# Nanobody mutants against an Immunity 28 family protein

Target, an Immunity 28 family protein from Bacillaceae: MERNLAYYSEMKKVVNHFLEICQLTPENLDEQEKQVVSTFCFGMINGYSLKEKKDAVQIQGATINILIEVFSYSPSASAEFFDFLIECTDKSFHPTMNAIIHRGIQAYHQYKENRNQELKENIHNIIDIIKSGS

Starting nanobody binder (numbered sequentially, as is the target): QVQLVESGGGLVQAEGSLRLSCLVSGDSLEFSDVGWYRQAPGKQREFVARITVLGNPEYADSVRGRFTISKDNSKKTLYLQMGSLQPEDTAVYYCRLTRRNSYWGQGTQVTVSS

All structures and binding effects described here came from computation rather than measurement.

## Asp33Ile

The Asp33Ile swap was predicted to reduce affinity, so the starting design remained the running best. Asp33, in the binder's CDR1, had only grazed the target's His94, and the mutant could not be placed reliably on the target. Isoleucine replaced a charge with a branched hydrocarbon, but such a faint original contact did not explain the loss.

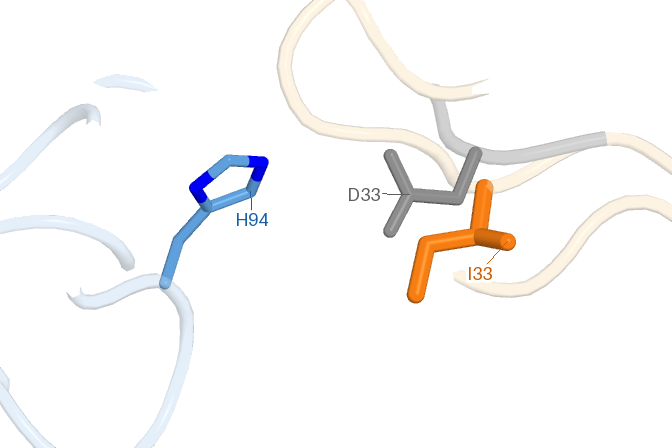
Asp33Ile laid onto the earlier pose near target His94, with the old side chain gray, the new one orange and target residues blue. Dashes in these pictures mark polar contacts in a single prediction; the discussion ignores those that don't recur across predictions.

## Asp27Thr and Ser28His

With Asp27Thr and Ser28His, the mutant was predicted to outperform the running best, and both CDR1 swaps were carried forward. Asp27 had hydrogen-bonded to the target's Ser76 and rested against Ala77; Thr27 bonded to the target's Glu80 instead. Ser28 had hardly reached Glu80, whereas His28 took over the bond to Ser76, lay against Ser76, Ala77 and Glu80, and made a backbone hydrogen bond with Glu80.

Elsewhere, the binder's Val53 gained a backbone bond to target Gln35, its Leu54 reached target Thr96 and Ile100, and its Arg100 lost a backbone bond to target Glu87. Removing an acid near Glu80 and adding a larger polar ring could both have helped, but neither swap was tested alone.

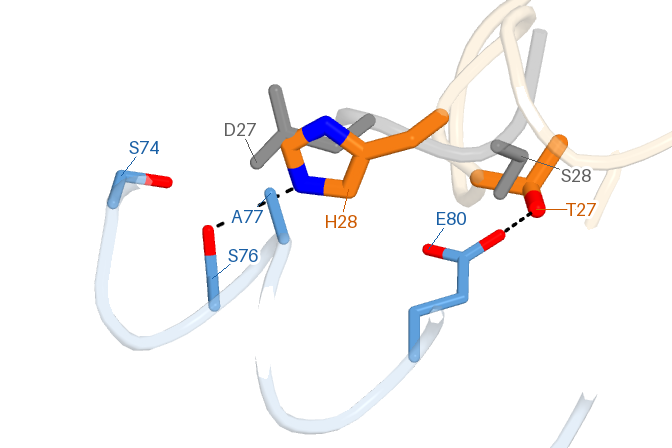
Asp27Thr and Ser28His beside target Ser74, Ser76, Ala77 and Glu80.

## Gly55His and Arg100Trp

Making Gly55His and Arg100Trp was expected to compromise binding severely. Gly55 in CDR2 had skimmed the target's Gln32, and Arg100 in CDR3 had leaned on the target's Glu87. No dependable pose emerged for the mutant. Histidine may have crowded a spot suited to glycine, or tryptophan may have been a poor substitute for a positive charge beside an acid; the two effects could not be separated.

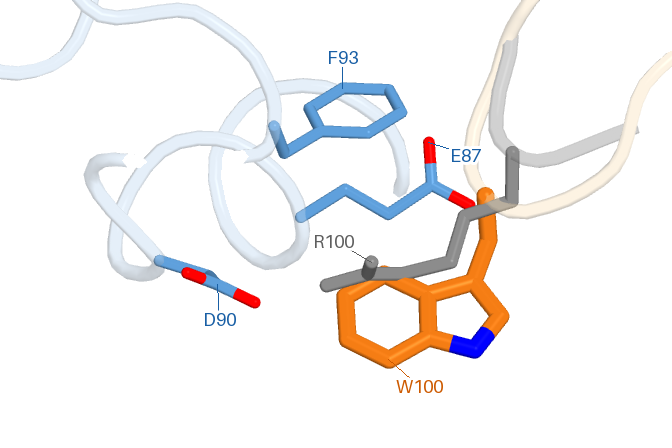
Arg100Trp near target Glu87, Asp90 and Phe93.

## Gly55Asn and Arg99Gly

Together, Gly55Asn and Arg99Gly were predicted to lower affinity sharply, and the mutant's position on the target became uncertain. Gly55 had offered little direct contact, but Arg99 in CDR3 had formed salt bridges with the target's Glu80 and Glu87 while lying against Phe84. Glycine could supply neither the charge nor the packing. That seemed the likelier cause, although Asn55 may have contributed.

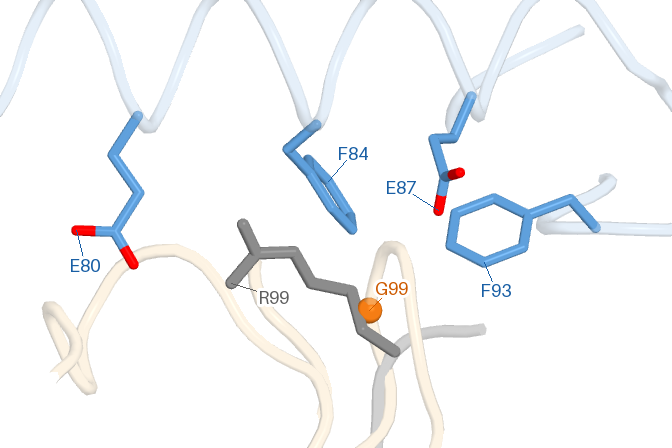
Arg99Gly among target Glu80, Phe84, Glu87 and Phe93.

## Val53Asp

Against the Val53Asp mutant, the running best was predicted to remain the better binder. Val53 in CDR2 had nestled against the target's Phe84, His94 and Met97, with a backbone bond to Gln35. Asp53 only brushed Gln35 and His94, probably because a carboxylate is costly to bury on a largely nonpolar patch.

The pose also moved. The binder's Gly26, His28 and Glu30 found new contacts with target Glu80, Phe84 and Gln35, respectively. However, Thr27 lost its bond to Glu80, and His28 lost its bond to Ser76 and its packing against Ala77.

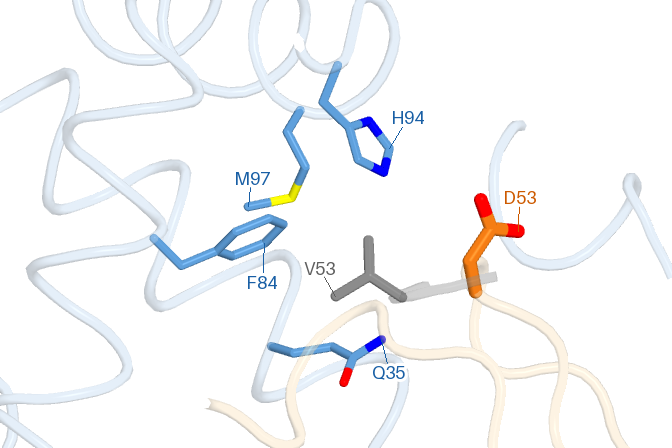
Val53Asp among target Gln35, Phe84, His94 and Met97.

## Thr27Glu

The Thr27Glu swap was predicted to weaken binding greatly. Thr27 had hydrogen-bonded to the target's Glu80, and Glu27 put a negative charge next to that same acid, making repulsion a plausible cause. The binder's Phe31 also lost contact with target Phe84, as did its Leu54 with target Ile100.

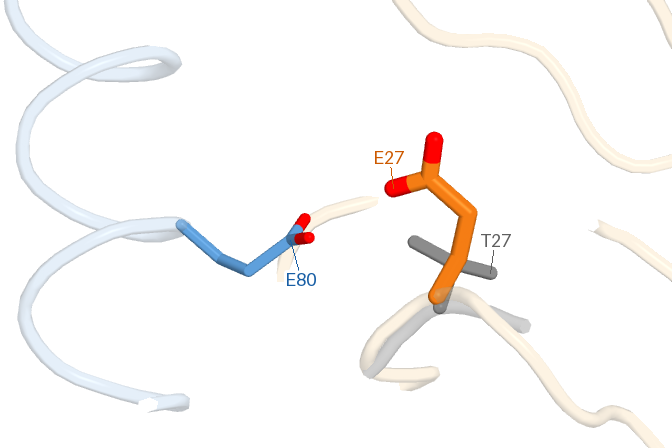
Thr27Glu next to target Glu80.

## Phe31Ser and Gly55Asp

Introducing Phe31Ser and Gly55Asp gave a large computed drop in affinity. Phe31 in CDR1 had been seated among the target's Tyr73, Ala77, Glu80, Phe81 and Phe84, and the mutant had no trustworthy pose. A small, polar serine could hardly fill that aromatic-rich site. Still, Asp55 added bulk and charge where glycine had just met the target's Gln32, so either swap could have hurt.

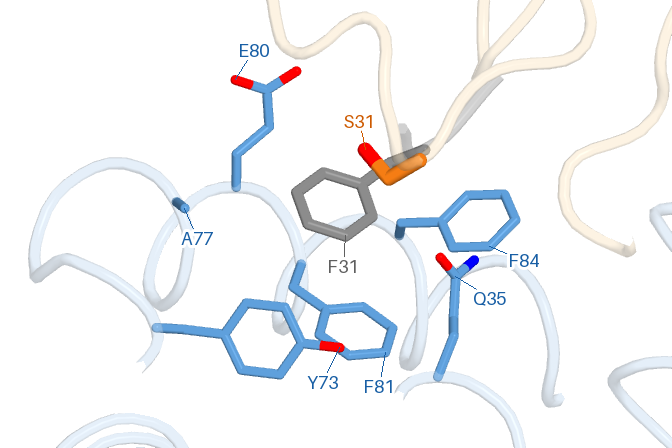
Phe31Ser laid onto the earlier pose, with target Gln35, Tyr73, Ala77, Glu80, Phe81 and Phe84.

## Glu30Arg

The running best was predicted to bind better than the Glu30Arg mutant. Glu30 in CDR1 had made a backbone hydrogen bond with the target's Gln35, while Arg30 made only glancing contact with Ala77. The binder's His28 also lost its bonds to target Ser76 and Glu80 and its packing against Ala77. The arginine seemed to unsettle the loop, even though a positive charge might have looked attractive near acidic target residues.

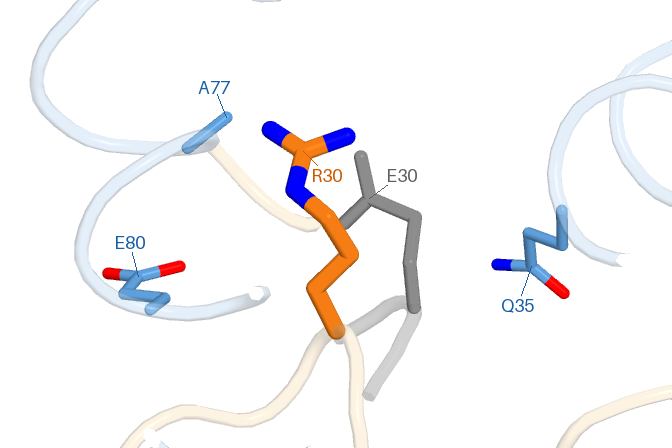
Glu30Arg near target Gln35, Ala77 and Glu80.

## Arg100Glu

Arg100Glu was computed to be a strongly affinity-reducing swap. The binder's Arg100 had rested against the target's Glu87, and with glutamate there the complex could not be modelled with confidence. Reversing the charge probably set acid against acid.

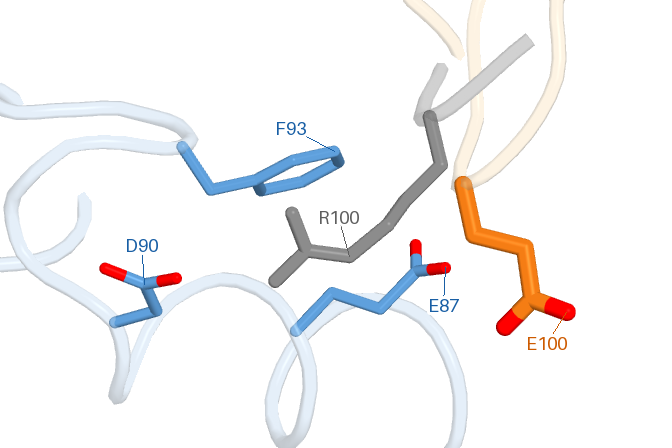
Arg100Glu near target Glu87, Asp90 and Phe93.

## Arg99Ser

Making Arg99Ser was expected to impair binding badly, and no reliable pose was found. Serine was too short and lacked the charge to replace arginine's salt bridges to the target's Glu80 and Glu87 or its contact with Phe84. Unlike the earlier glycine swap, this one came alone, showing that replacing Arg99 could be enough for a large predicted loss.

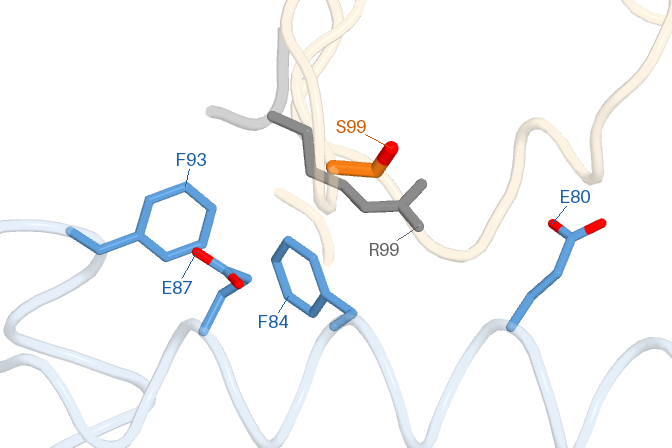
Arg99Ser among target Glu80, Phe84, Glu87 and Phe93.

## His28Phe and Phe31Leu

With His28Phe and Phe31Leu, the mutant was predicted to fall far behind the running best, and its placement was unresolved. Phe28 kept a ring but lacked the nitrogens that let histidine hydrogen-bond to the target's Ser76. Leu31 stayed hydrophobic but gave up the flat ring that had met the target's Tyr73, Phe81 and Phe84. Either loss could have mattered.

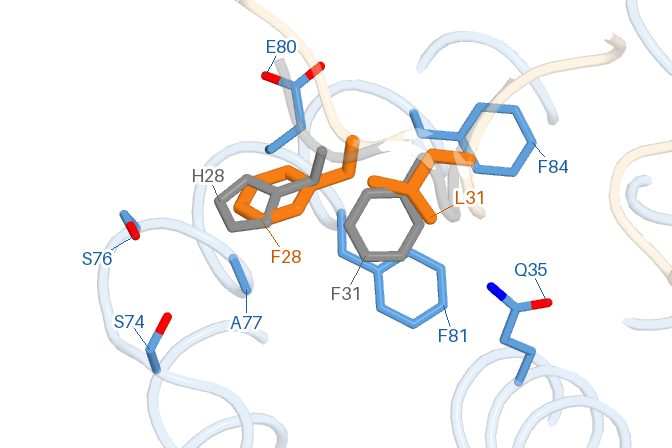
His28Phe and Phe31Leu beside target Ser76, Ala77, Glu80, Phe81 and Phe84.

## Arg100Gln

The Arg100Gln swap lowered the predicted affinity. Gln100 made a backbone hydrogen bond with the target's Glu87 in place of arginine's packing, and the binder's Asp33 and Asn56 gained bonds to target His94 and Ser134. Meanwhile, the binder's Phe31 and Arg99 both came away from target Phe84, and Arg99 lost its salt bridge to Glu87. The new polar contacts apparently did not make up for those losses.

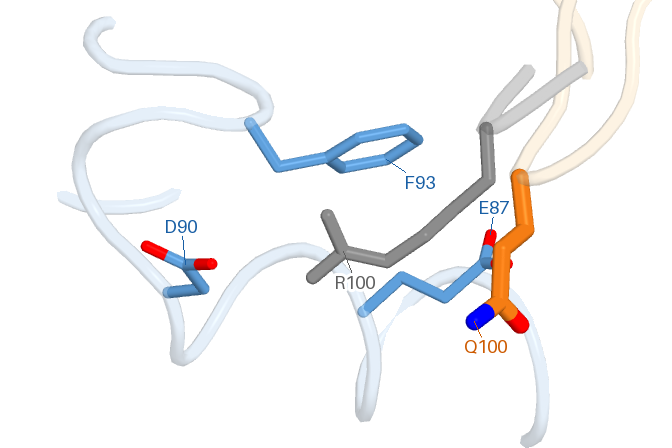
Arg100Gln near target Glu87, Asp90 and Phe93.

## Leu54Trp

Introducing Leu54Trp was predicted to damage binding heavily. Leu54 in CDR2 had tucked against the target's Thr96, Met97, Ile100 and Ile130, with a backbone bond to Gln32. The mutant gave no credible pose, suggesting that the large, rigid indole did not fit a hydrophobic site that accommodated leucine.

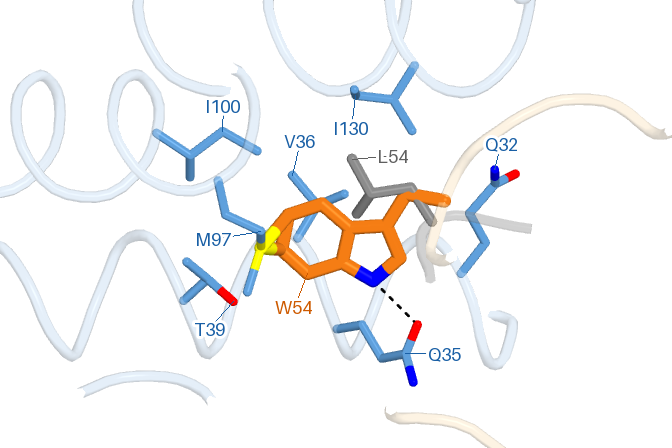
Leu54Trp among target Gln32, Gln35, Val36, Met97, Ile100 and Ile130.

## Arg100Val

Compared with the Arg100Val mutant, the running best stayed the stronger predicted binder. Val100 still lay against the target's Glu87. The binder's Asp33 gained a bond to target His94, and its Asn56 bonded to target Ser134 and the backbone of Gly133. However, the binder's Phe31 left target Phe84, and its Leu54 left target Thr96 and Ile100. Both neutral swaps at binder position 100 had now cost less than glutamate, consistent with a preference for positive charge there.

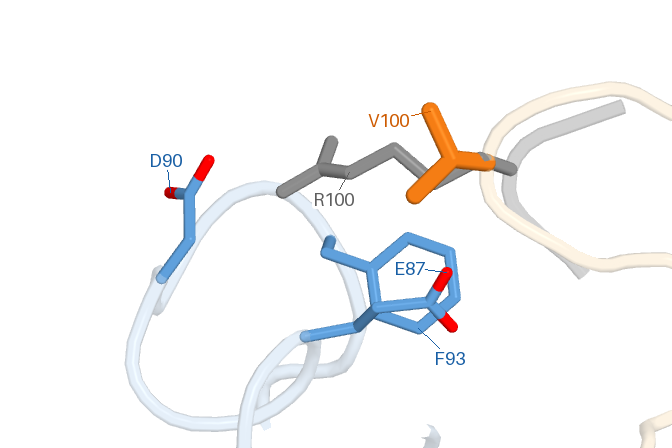
Arg100Val near target Glu87, Asp90 and Phe93.

## Arg99Ser and Arg100Lys

The combination of Arg99Ser and Arg100Lys was predicted to cut affinity steeply, and it yielded no dependable pose. Lysine preserved a positive charge where arginine had met the target's Glu87, but serine again removed the side chain that bridged Glu80 and Glu87. Since Arg99Ser alone had fared similarly, this mutant showed only that lysine did not rescue it.

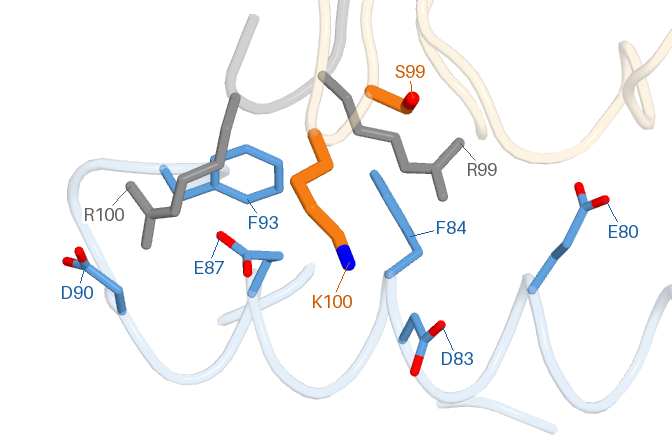
Arg99Ser and Arg100Lys near target Glu80, Asp83, Phe84, Glu87, Asp90 and Phe93.

## Leu54Thr and Asn56Asp

Making Leu54Thr and Asn56Asp was expected to leave binding much weaker, and the mutant could not be positioned with any certainty. Threonine offered less hydrophobic reach toward the target's Met97 and Ile130. Asn56, also in CDR2, had hydrogen-bonded to the target's Gln32, and aspartate replaced its amide with a charge. The loss could not be assigned to either swap.

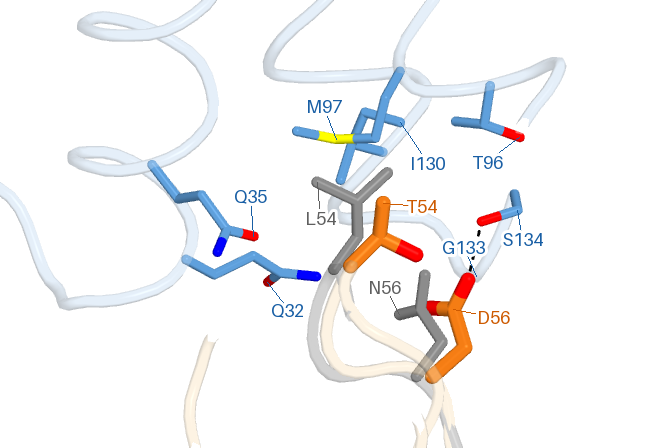
Leu54Thr and Asn56Asp near target Gln32, Thr96, Met97, Ile130 and Ser134.

## Asn56Gly

The Asn56Gly mutant was predicted to outperform the running best by a wide margin, and the swap was kept. Gly56 gave up asparagine's hydrogen bond to the target's Gln32 and only skimmed Gln32 and Ser134.

The gains lay elsewhere. The binder's Val53 moved its backbone bond from target Gln35 to His94, though it lost contact with Met97. The binder's Leu54 traded target Ile100 for Gln35, and its framework Lys71 formed a salt bridge with target Glu31. Glycine's small size and backbone freedom may have let CDR2 settle more favorably, although the contacts alone did not explain the size of the gain.

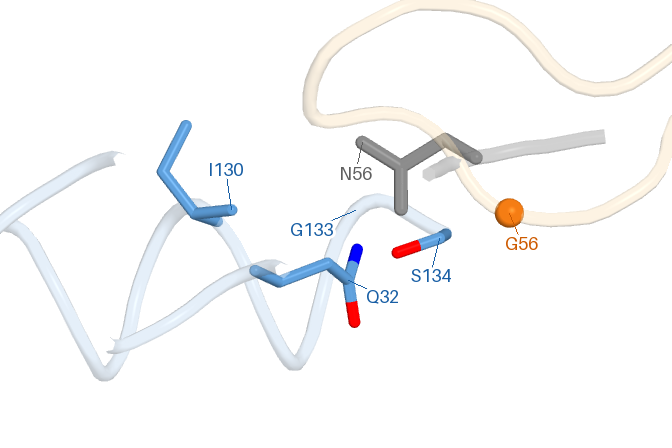
Asn56Gly near target Gln32, Ile130, Gly133 and Ser134.

## The final design and what the target favored

The overall best carried Asp27Thr, Ser28His and Asn56Gly. It was predicted to bind far better than the starting nanobody, with a confidently modelled interface.

Final sequence: QVQLVESGGGLVQAEGSLRLSCLVSGTHLEFSDVGWYRQAPGKQREFVARITVLGGPEYADSVRGRFTISKDNSKKTLYLQMGSLQPEDTAVYYCRLTRRNSYWGQGTQVTVSS

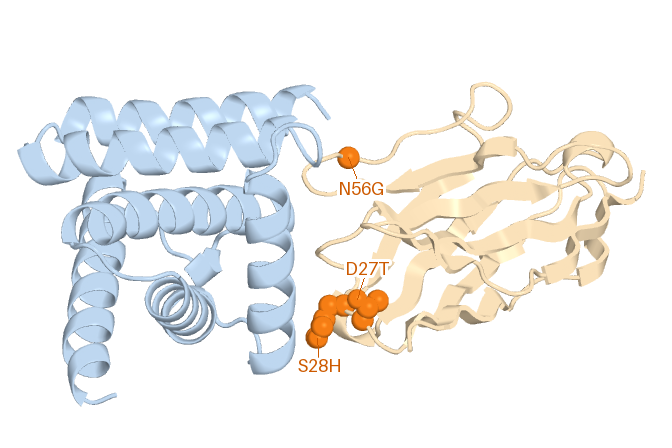
The whole final complex, with the target pale blue, the binder pale orange and the side chains that differ from the start shown as orange spheres.

The predictions favored a nonpolar core of well-fitted side chains. The binder's Phe31 lay among target Tyr73, Phe81 and Phe84, its Val53 against Phe84, and its Leu54 against Met97 and Ile130. An acid at binder position 53 and tryptophan at 54 were disfavored. Smaller residues at 31 and 54 also fared poorly, though only alongside other swaps.

Around that core, the target's acids appeared to call for positive or neutral polar partners. The binder's Arg99 and Arg100 paired with target Glu87, its Thr27 and His28 bonded to target Glu80 and Ser76, and its framework Lys71 and Asn73 engaged target Glu31. In CDR2, glycine was preferred to asparagine at 56, while Gly55, never swapped alone, seemed safest left in place. The predictions argued against acids at binder positions 27 and 100, against shortening Arg99, and against replacing Glu30 with arginine or Asp33 with isoleucine.